# Fitting a nanobody to an acyl-carrier protein

A surface that mixes oily side chains with charges of both signs poses a problem: a binder must cover the first without stranding the second away from water. The largely helical site on this Bacillaceae acyl-carrier protein was such a surface. Nothing was measured in a lab; all structures and outcomes were computed.

Target: MAVVIKEAIFTIFAEVLELEENEITFDFSKEEHSEWDSVNSLRLFTNIEEELDVRLDMNAFMNAATIREVVALVEAQQA

Starting nanobody: EVQLVESGGGLVQAGGSLRLSCVASGITISDHWLAWYRQPPGNERDWVATIRDDGTWYADSVKGRFTVSRDNAKNTLYLQMNSLEPEDTATYYCWDVTVNIWGQGTLVTVSS

Folding the sequences together gives this model.
């Protein structure tokens, strides 16, 4: 796949959280965005694993606080 | 009609145990991603546990005390809760993540 991981994750976040892609940045955080709650965290997890064909550490993902951290988790699995 | 129905909640003393059940009808859950969530009074729903075909996972606050399992013959998801603490007081929900269906919840109250 030629798609940049960051861009794919941003698209998934926008779709799951029902936001525009221009509202999604690396610094997008759970603390400042109530849309990223515990239920949506699991939805994001499942969509990211399926669309990017990766296997993530569920506890690490559920504890991630920013999209930057999510991108790092995904990049670590694609090594 | 597709339904998930939770049961097994109730009042229990701290240190006690309960087993929650989530019975599915209208769908087969045997290979689905299933989760338990809980909603403490006045708070949002929080992740408790997940089960899928390759494993089980638990929130740090319940790890070692709670066990998620399923019985495919009964089309039922379970949550065994041991060493209960007052902080475990919540309405517990089962969620079939694969088809995005929630149960109605079962109340667990842990008294000190």
């Amino acid at each position: 796949m030629a798609v940049v991981i960051k861009e794919a994750i941003f698209t998934i976040f926008a779709e799951v959280l029902e936001l525009e892609e221009n509202e999604i940045t690396f610094d997008f955080s759970k603390e400042e965005h109530s849309e990223w709650d515990s239920v949506n965290s699991l939805r994001l997890f499942t969509n990211i694993e399926e669309e990017l064909d990766v296997r993530l550490d569920m506890n690490a993902f559920m504890n991630a606080a920013t999209i930057r951290e999510v991108v790092a988790l995904v990049e670590a699995q694609q090594a | 009609e597709v339904q998930l129905v939770e049961s097994g909640g109730g009042l229990v003393q701290a240190g006690g145990s309960l087993r929650l059940s989530c019975v599915a009808s209208g769908i087969t859950i045997s290979d689905h991603w299933l989760a338990w969530y809980r909603q403490p009074p006045g708070n949002e729903r929080d992740w408790v546990a997940t089960i899928r075909d390759d494993g089980t996972w638990y929130a740090d606050s319940v790890k070692g005390r709670f066990t998620v399992s399923r019985d495919n013959a009964k089309n039922t998801l379970y949550l065994q809760m041991n060493s209960l603490e007052p902080e475990d007081t919540a309405t517990y929900y089962c969620w079939d993540v694969t088809v995005n269906i929630w149960g109605q919840g079962t109340l667990v109250t842990v008294s000190s």

Numbering runs sequentially along each chain, without an antibody scheme. Every change was made to the working design, the best nanobody so far.

## Y58S

The binder's Y58, in CDR2, hydrogen-bonded through its backbone to target N59. Predicted binding after Y58S moved neither up nor down, and the starting design stayed. Serine kept the bond, which needed no aromatic ring.

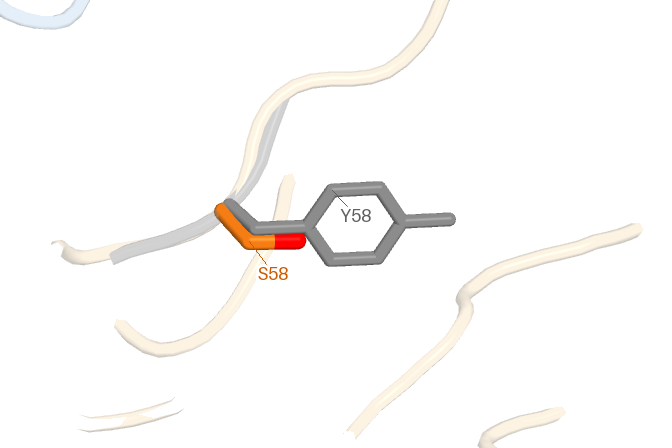
Y58S, with the old side chain gray and the new orange; target residues, otherwise blue, are too distant to appear. Throughout, dashed lines are the polar contacts of just the one model drawn; the text counts only contacts that most of the models share.

## W33T

W33, in CDR1, rested against target F45 and T46. According to the prediction, W33T bound about as well, so it was not adopted. Threonine touched only T46, and binder W47 lost its backbone bond to target S38. Tryptophan's bulk was apparently dispensable here.

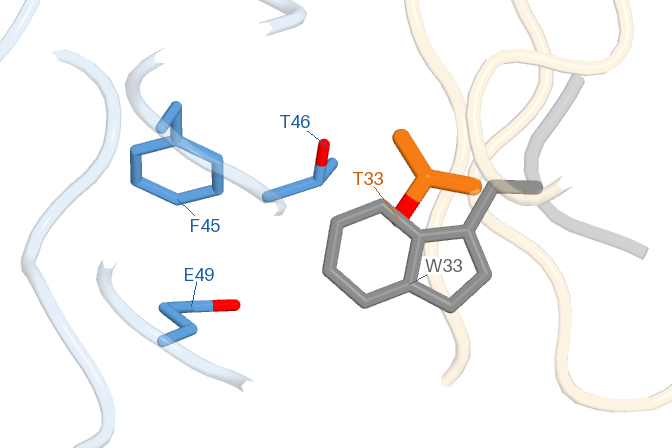
W33T beside target F45, T46 and E49.

## G55Q

G55, in CDR2, had no steady target contact. G55Q outperformed the start in modelled binding and became the working design.

Glutamine only grazed target R55, but binder W33 gained packing on target E49 and a hydrogen bond to E50, while binder Y37 reached target L42. Binder R52 lost both its salt bridge to target E49 and its proximity to the like-charged R55, and W47's backbone bond disappeared. The benefit may have been indirect, through a less flexible loop.

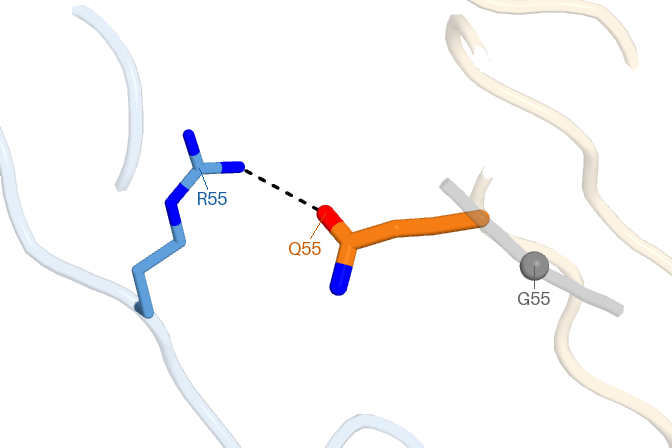
G55Q beside target R55.

## V97Y

V97, in CDR3, lay against target L42. With V97Y, binding was expected to decrease, so valine stayed. Tyrosine lay on target R43 and T46 instead. Although R52's salt bridge returned, binder W33 and Y37 lost their recent gains, suggesting that the large ring disturbed nearby packing.

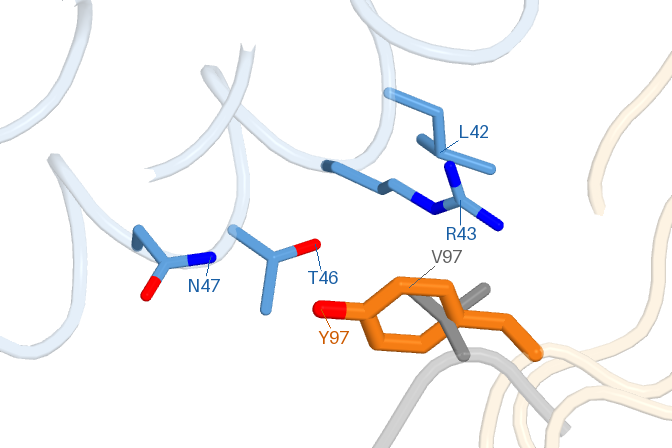
V97Y among target L42, R43, T46 and N47.

## Y58D

Binder Y58 still made its backbone bond to target N59. Y58D was predicted to bind about as strongly and was set aside. The bond persisted, again suggesting that the side chain mattered little.

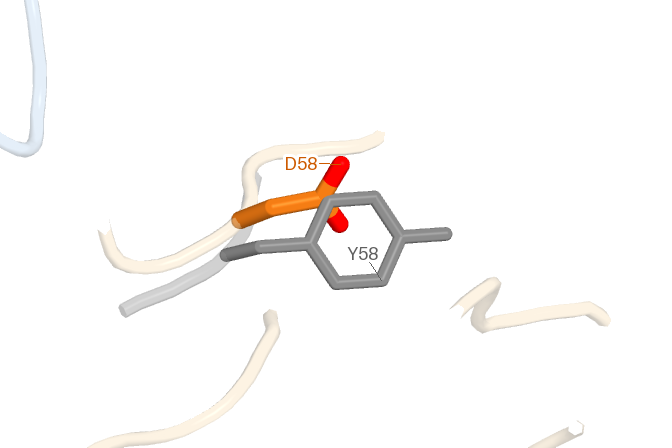
Y58D, with no target residue near enough to draw.

## W95G

W95, in CDR3, covered target V39, L42 and R43. The binder carrying W95G underperformed the working design in computed binding and was dropped. Glycine made no steady contact, probably leaving nonpolar surface uncovered. New packing by binder V97 and N100 on target R43 did not compensate.

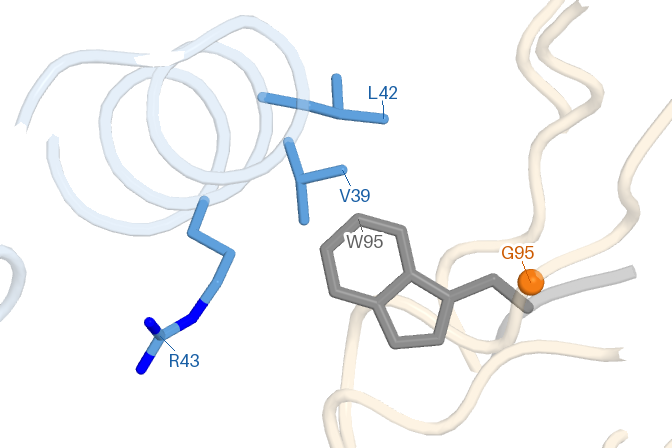
W95G facing target V39, L42 and R43.

## W57L+Y58M+V97I

In CDR2, W57 touched target M58 and Y58 bonded to target N59; in CDR3, V97 met target L42. Modelled binding moved sharply downward, and none of the changes was kept.

The pose shifted. Binder L57 touched target M58 and N59, and I97 touched target L42 and T46, but the new methionine lost the backbone bond. No single change could be blamed.

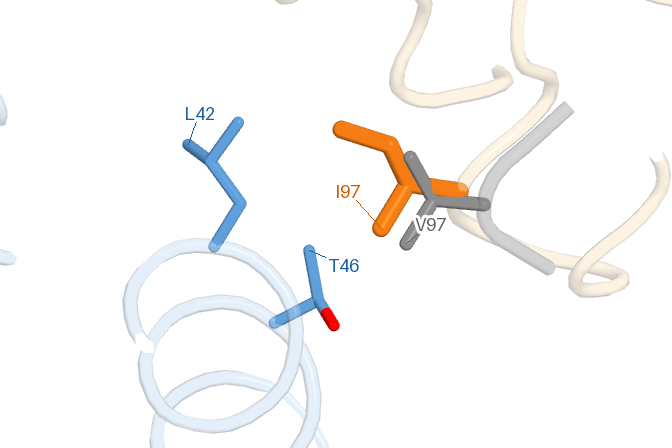
V97I beside target L42 and T46.

## N100D

N100, in CDR3, had initially hydrogen-bonded to target R43 but now lacked a steady partner. According to the prediction, N100D bound better, and it was carried forward.

Aspartate formed a salt bridge with R43, binder W47 regained its bond to target S38, and binder V97 reached target T46. Adding negative charge with little change in size probably suited the arginine opposite.

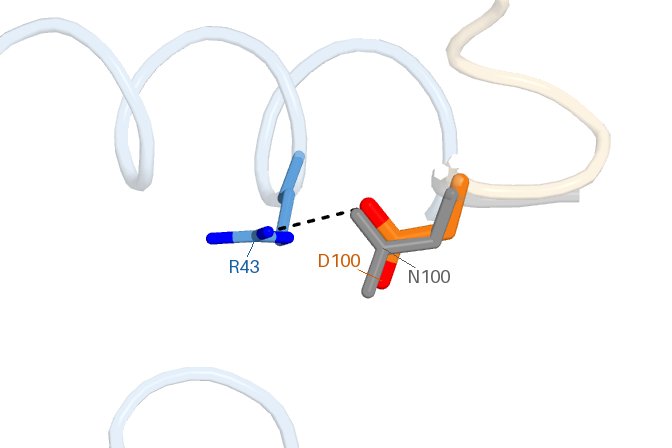
N100D beside target R43.

## W33R+W57Q+Y58S

Binder W33 contacted target F45, T46, E49 and E50, W57 leaned on target M58, and Y58 bonded to target N59. The combination outperformed the working design in predicted binding and replaced it.

R33 lay along target L42, F45 and T46, hydrogen-bonded to T46 and formed a salt bridge with E49. Q57 bonded to the backbone of target L56 and M58, while S58 kept the N59 bond. Binder R52 also paired with E49 again. Well-placed polar groups plausibly outweighed the lost aromatic surface, though this design alone could not divide the credit.

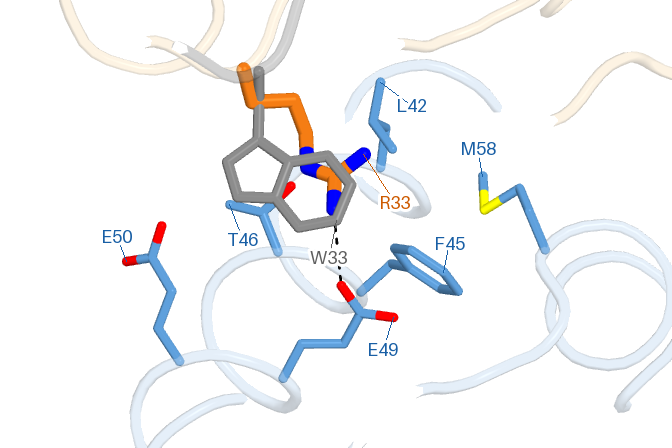
W33R among target L42, F45, T46, E49, E50 and M58.

## R33D+A59F+D100L

Binder R33 and D100 formed salt bridges with target E49 and R43, respectively, while A59, in CDR2, brushed target N59. With these changes, binding was expected to fall steeply, and they were discarded.

The binder could not be placed reliably, so its contacts offered no explanation. Removing two charge pairs and putting an acid near E49 were plausible causes.

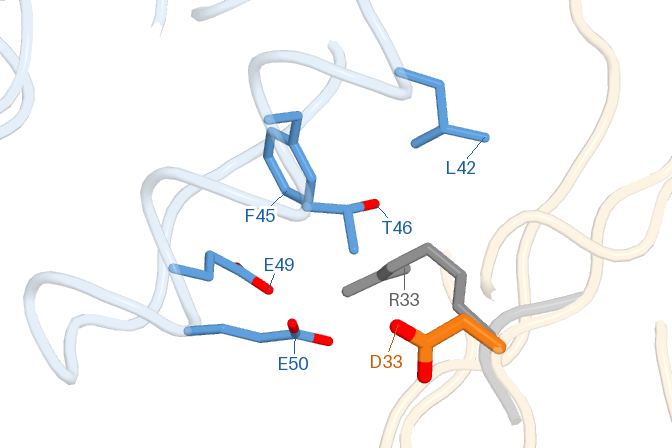
R33D, overlaid on the earlier pose, with target L42, F45, T46, E49 and E50.

## R33K

Binder R33 spanned target L42, F45, T46 and E49. R33K was predicted to bind less strongly, so arginine remained. Lysine retained only packing on T46. Positive charge alone seemed insufficient without arginine's reach and flat, hydrogen-bonding tip.

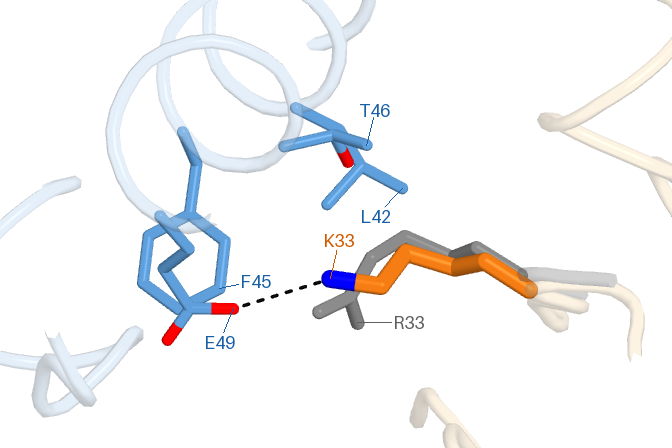
R33K among target L42, F45, T46 and E49.

## Q57L

Binder Q57 hydrogen-bonded to the backbone of target L56 and M58. The binder carrying Q57L fell far short in modelled binding and was rejected.

Leucine touched M58, but its side chain could not form hydrogen bonds. Binder R33 also lost its packing on target L42 and F45 and its bond to T46. Glutamine's amide therefore probably helped position more than its own loop.

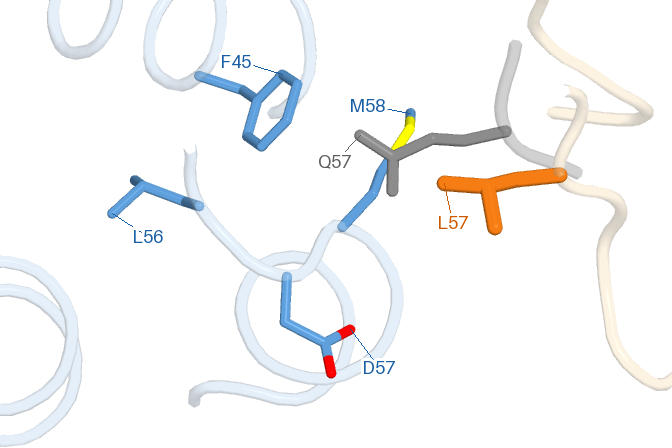
Q57L near target F45, L56, D57 and M58.

## R52L+S58Q+W95G

R52, in CDR2, paired with target E49 near target R55. Binder S58 bonded to target N59, and W95 covered target V39, L42 and R43. Predicted binding moved far downward, leaving the working design unchanged.

Q58 kept the backbone bond, but L52 and G95 made no steady contact. W95G had already hurt alone, and losing the salt bridge may have added to the cost.

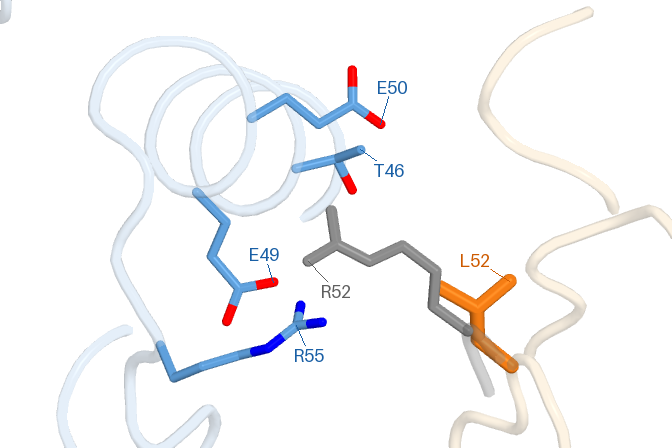
R52L near target T46, E49, E50 and R55.

## A59S

Binder A59 only skimmed target N59. According to the prediction, A59S bound much like the working design, so alanine stayed. Serine's contact was equally faint, its hydroxyl apparently finding no partner.

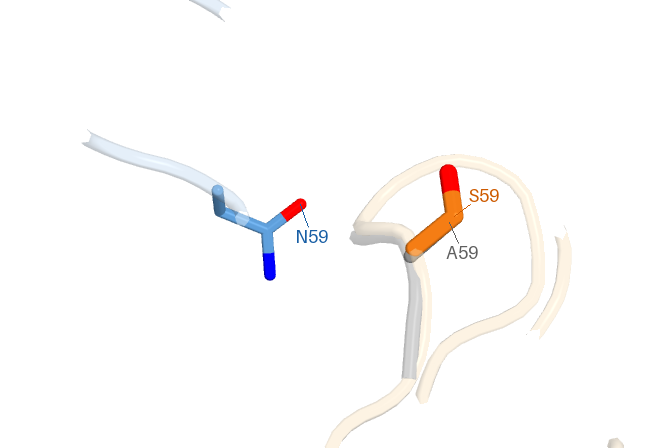
A59S beside target N59.

## D100W

Binder D100 paired with target R43. D100W greatly underperformed the working design in computed binding and was not kept. No reliable pose emerged, but exchanging a small acid for a bulky neutral ring ruled out the salt bridge and may have caused crowding.

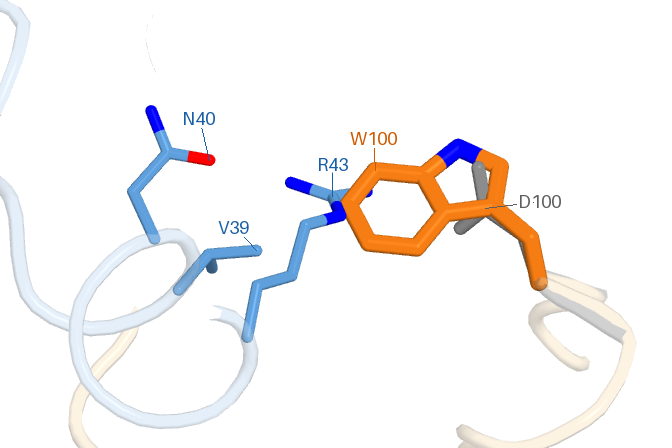
D100W, overlaid on the earlier pose, with target V39, N40 and R43.

## Q57Y+S58L+W95D

Binder Q57 and S58 bonded to target L56, M58 and N59, while W95 lay over target V39, L42 and R43. Binding was expected to drop greatly with this combination, which was discarded.

Its pose was too uncertain to interpret. Losing the amide and bringing a charge to nonpolar surface could both have contributed.

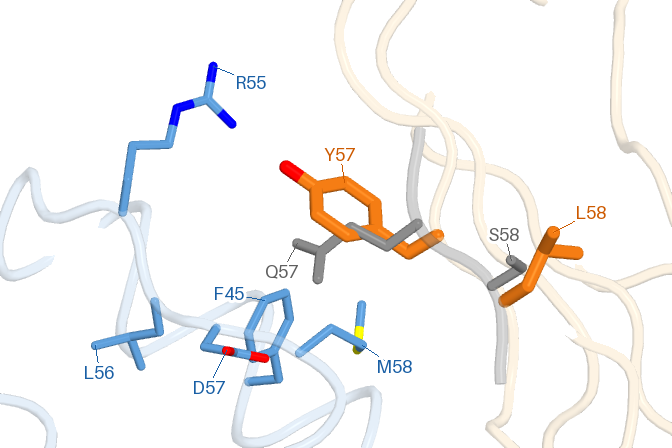
Q57Y+S58L near target F45, R55, L56, D57 and M58.

## Q55L

Binder Q55 by now hydrogen-bonded to target R55. Q55L was predicted to bind about as strongly, and glutamine was retained. Leucine merely brushed R55, suggesting that the bond contributed little and that the earlier gain owed more to replacing glycine.

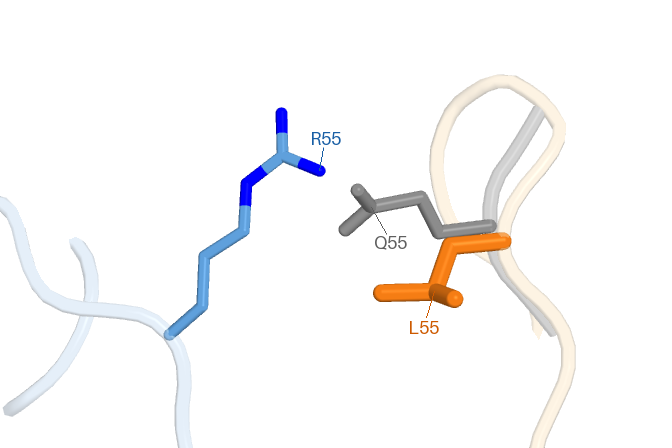
Q55L beside target R55.

## W33R+G55Q+W57Q+Y58S+N100D

The best design carried these five changes. Its modelled interface was confident, and its predicted binding far exceeded that of the start.

Final nanobody: EVQLVESGGGLVQAGGSLRLSCVASGITISDHRLAWYRQPPGNERDWVATIRDDQTQSADSVKGRFTVSRDNAKNTLYLQMNSLEPEDTATYYCWDVTVDIWGQGTLVTVSS

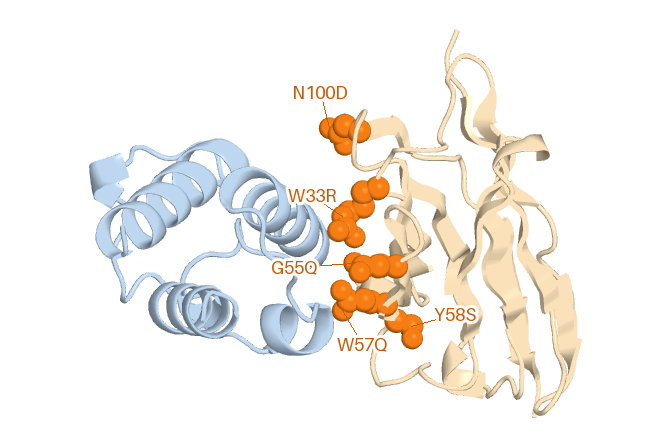
The final complex, with the target pale blue, the binder pale orange and the changed side chains as orange spheres.

## What this target wants

The predictions favored nonpolar cover for target V39 and L42, supplied by binder W95 and a compact V97 alongside framework Y37 and W102. Around that patch they favored specific polar partners: aspartate at binder position 100 for target R43, glutamine at 57 for the target backbone, and arginine at 33 to lie along the helix and join binder R52 at target E49.

Elsewhere the binder had latitude. Position 55 accepted glutamine or leucine, 59 accepted alanine or serine, and 58, bonding through its backbone, accepted tyrosine, serine or aspartate. The predictions argued against stripping the ring from 95, adding large aromatics at 97 or 100, using leucine at 57, or treating lysine as a substitute for arginine at 33.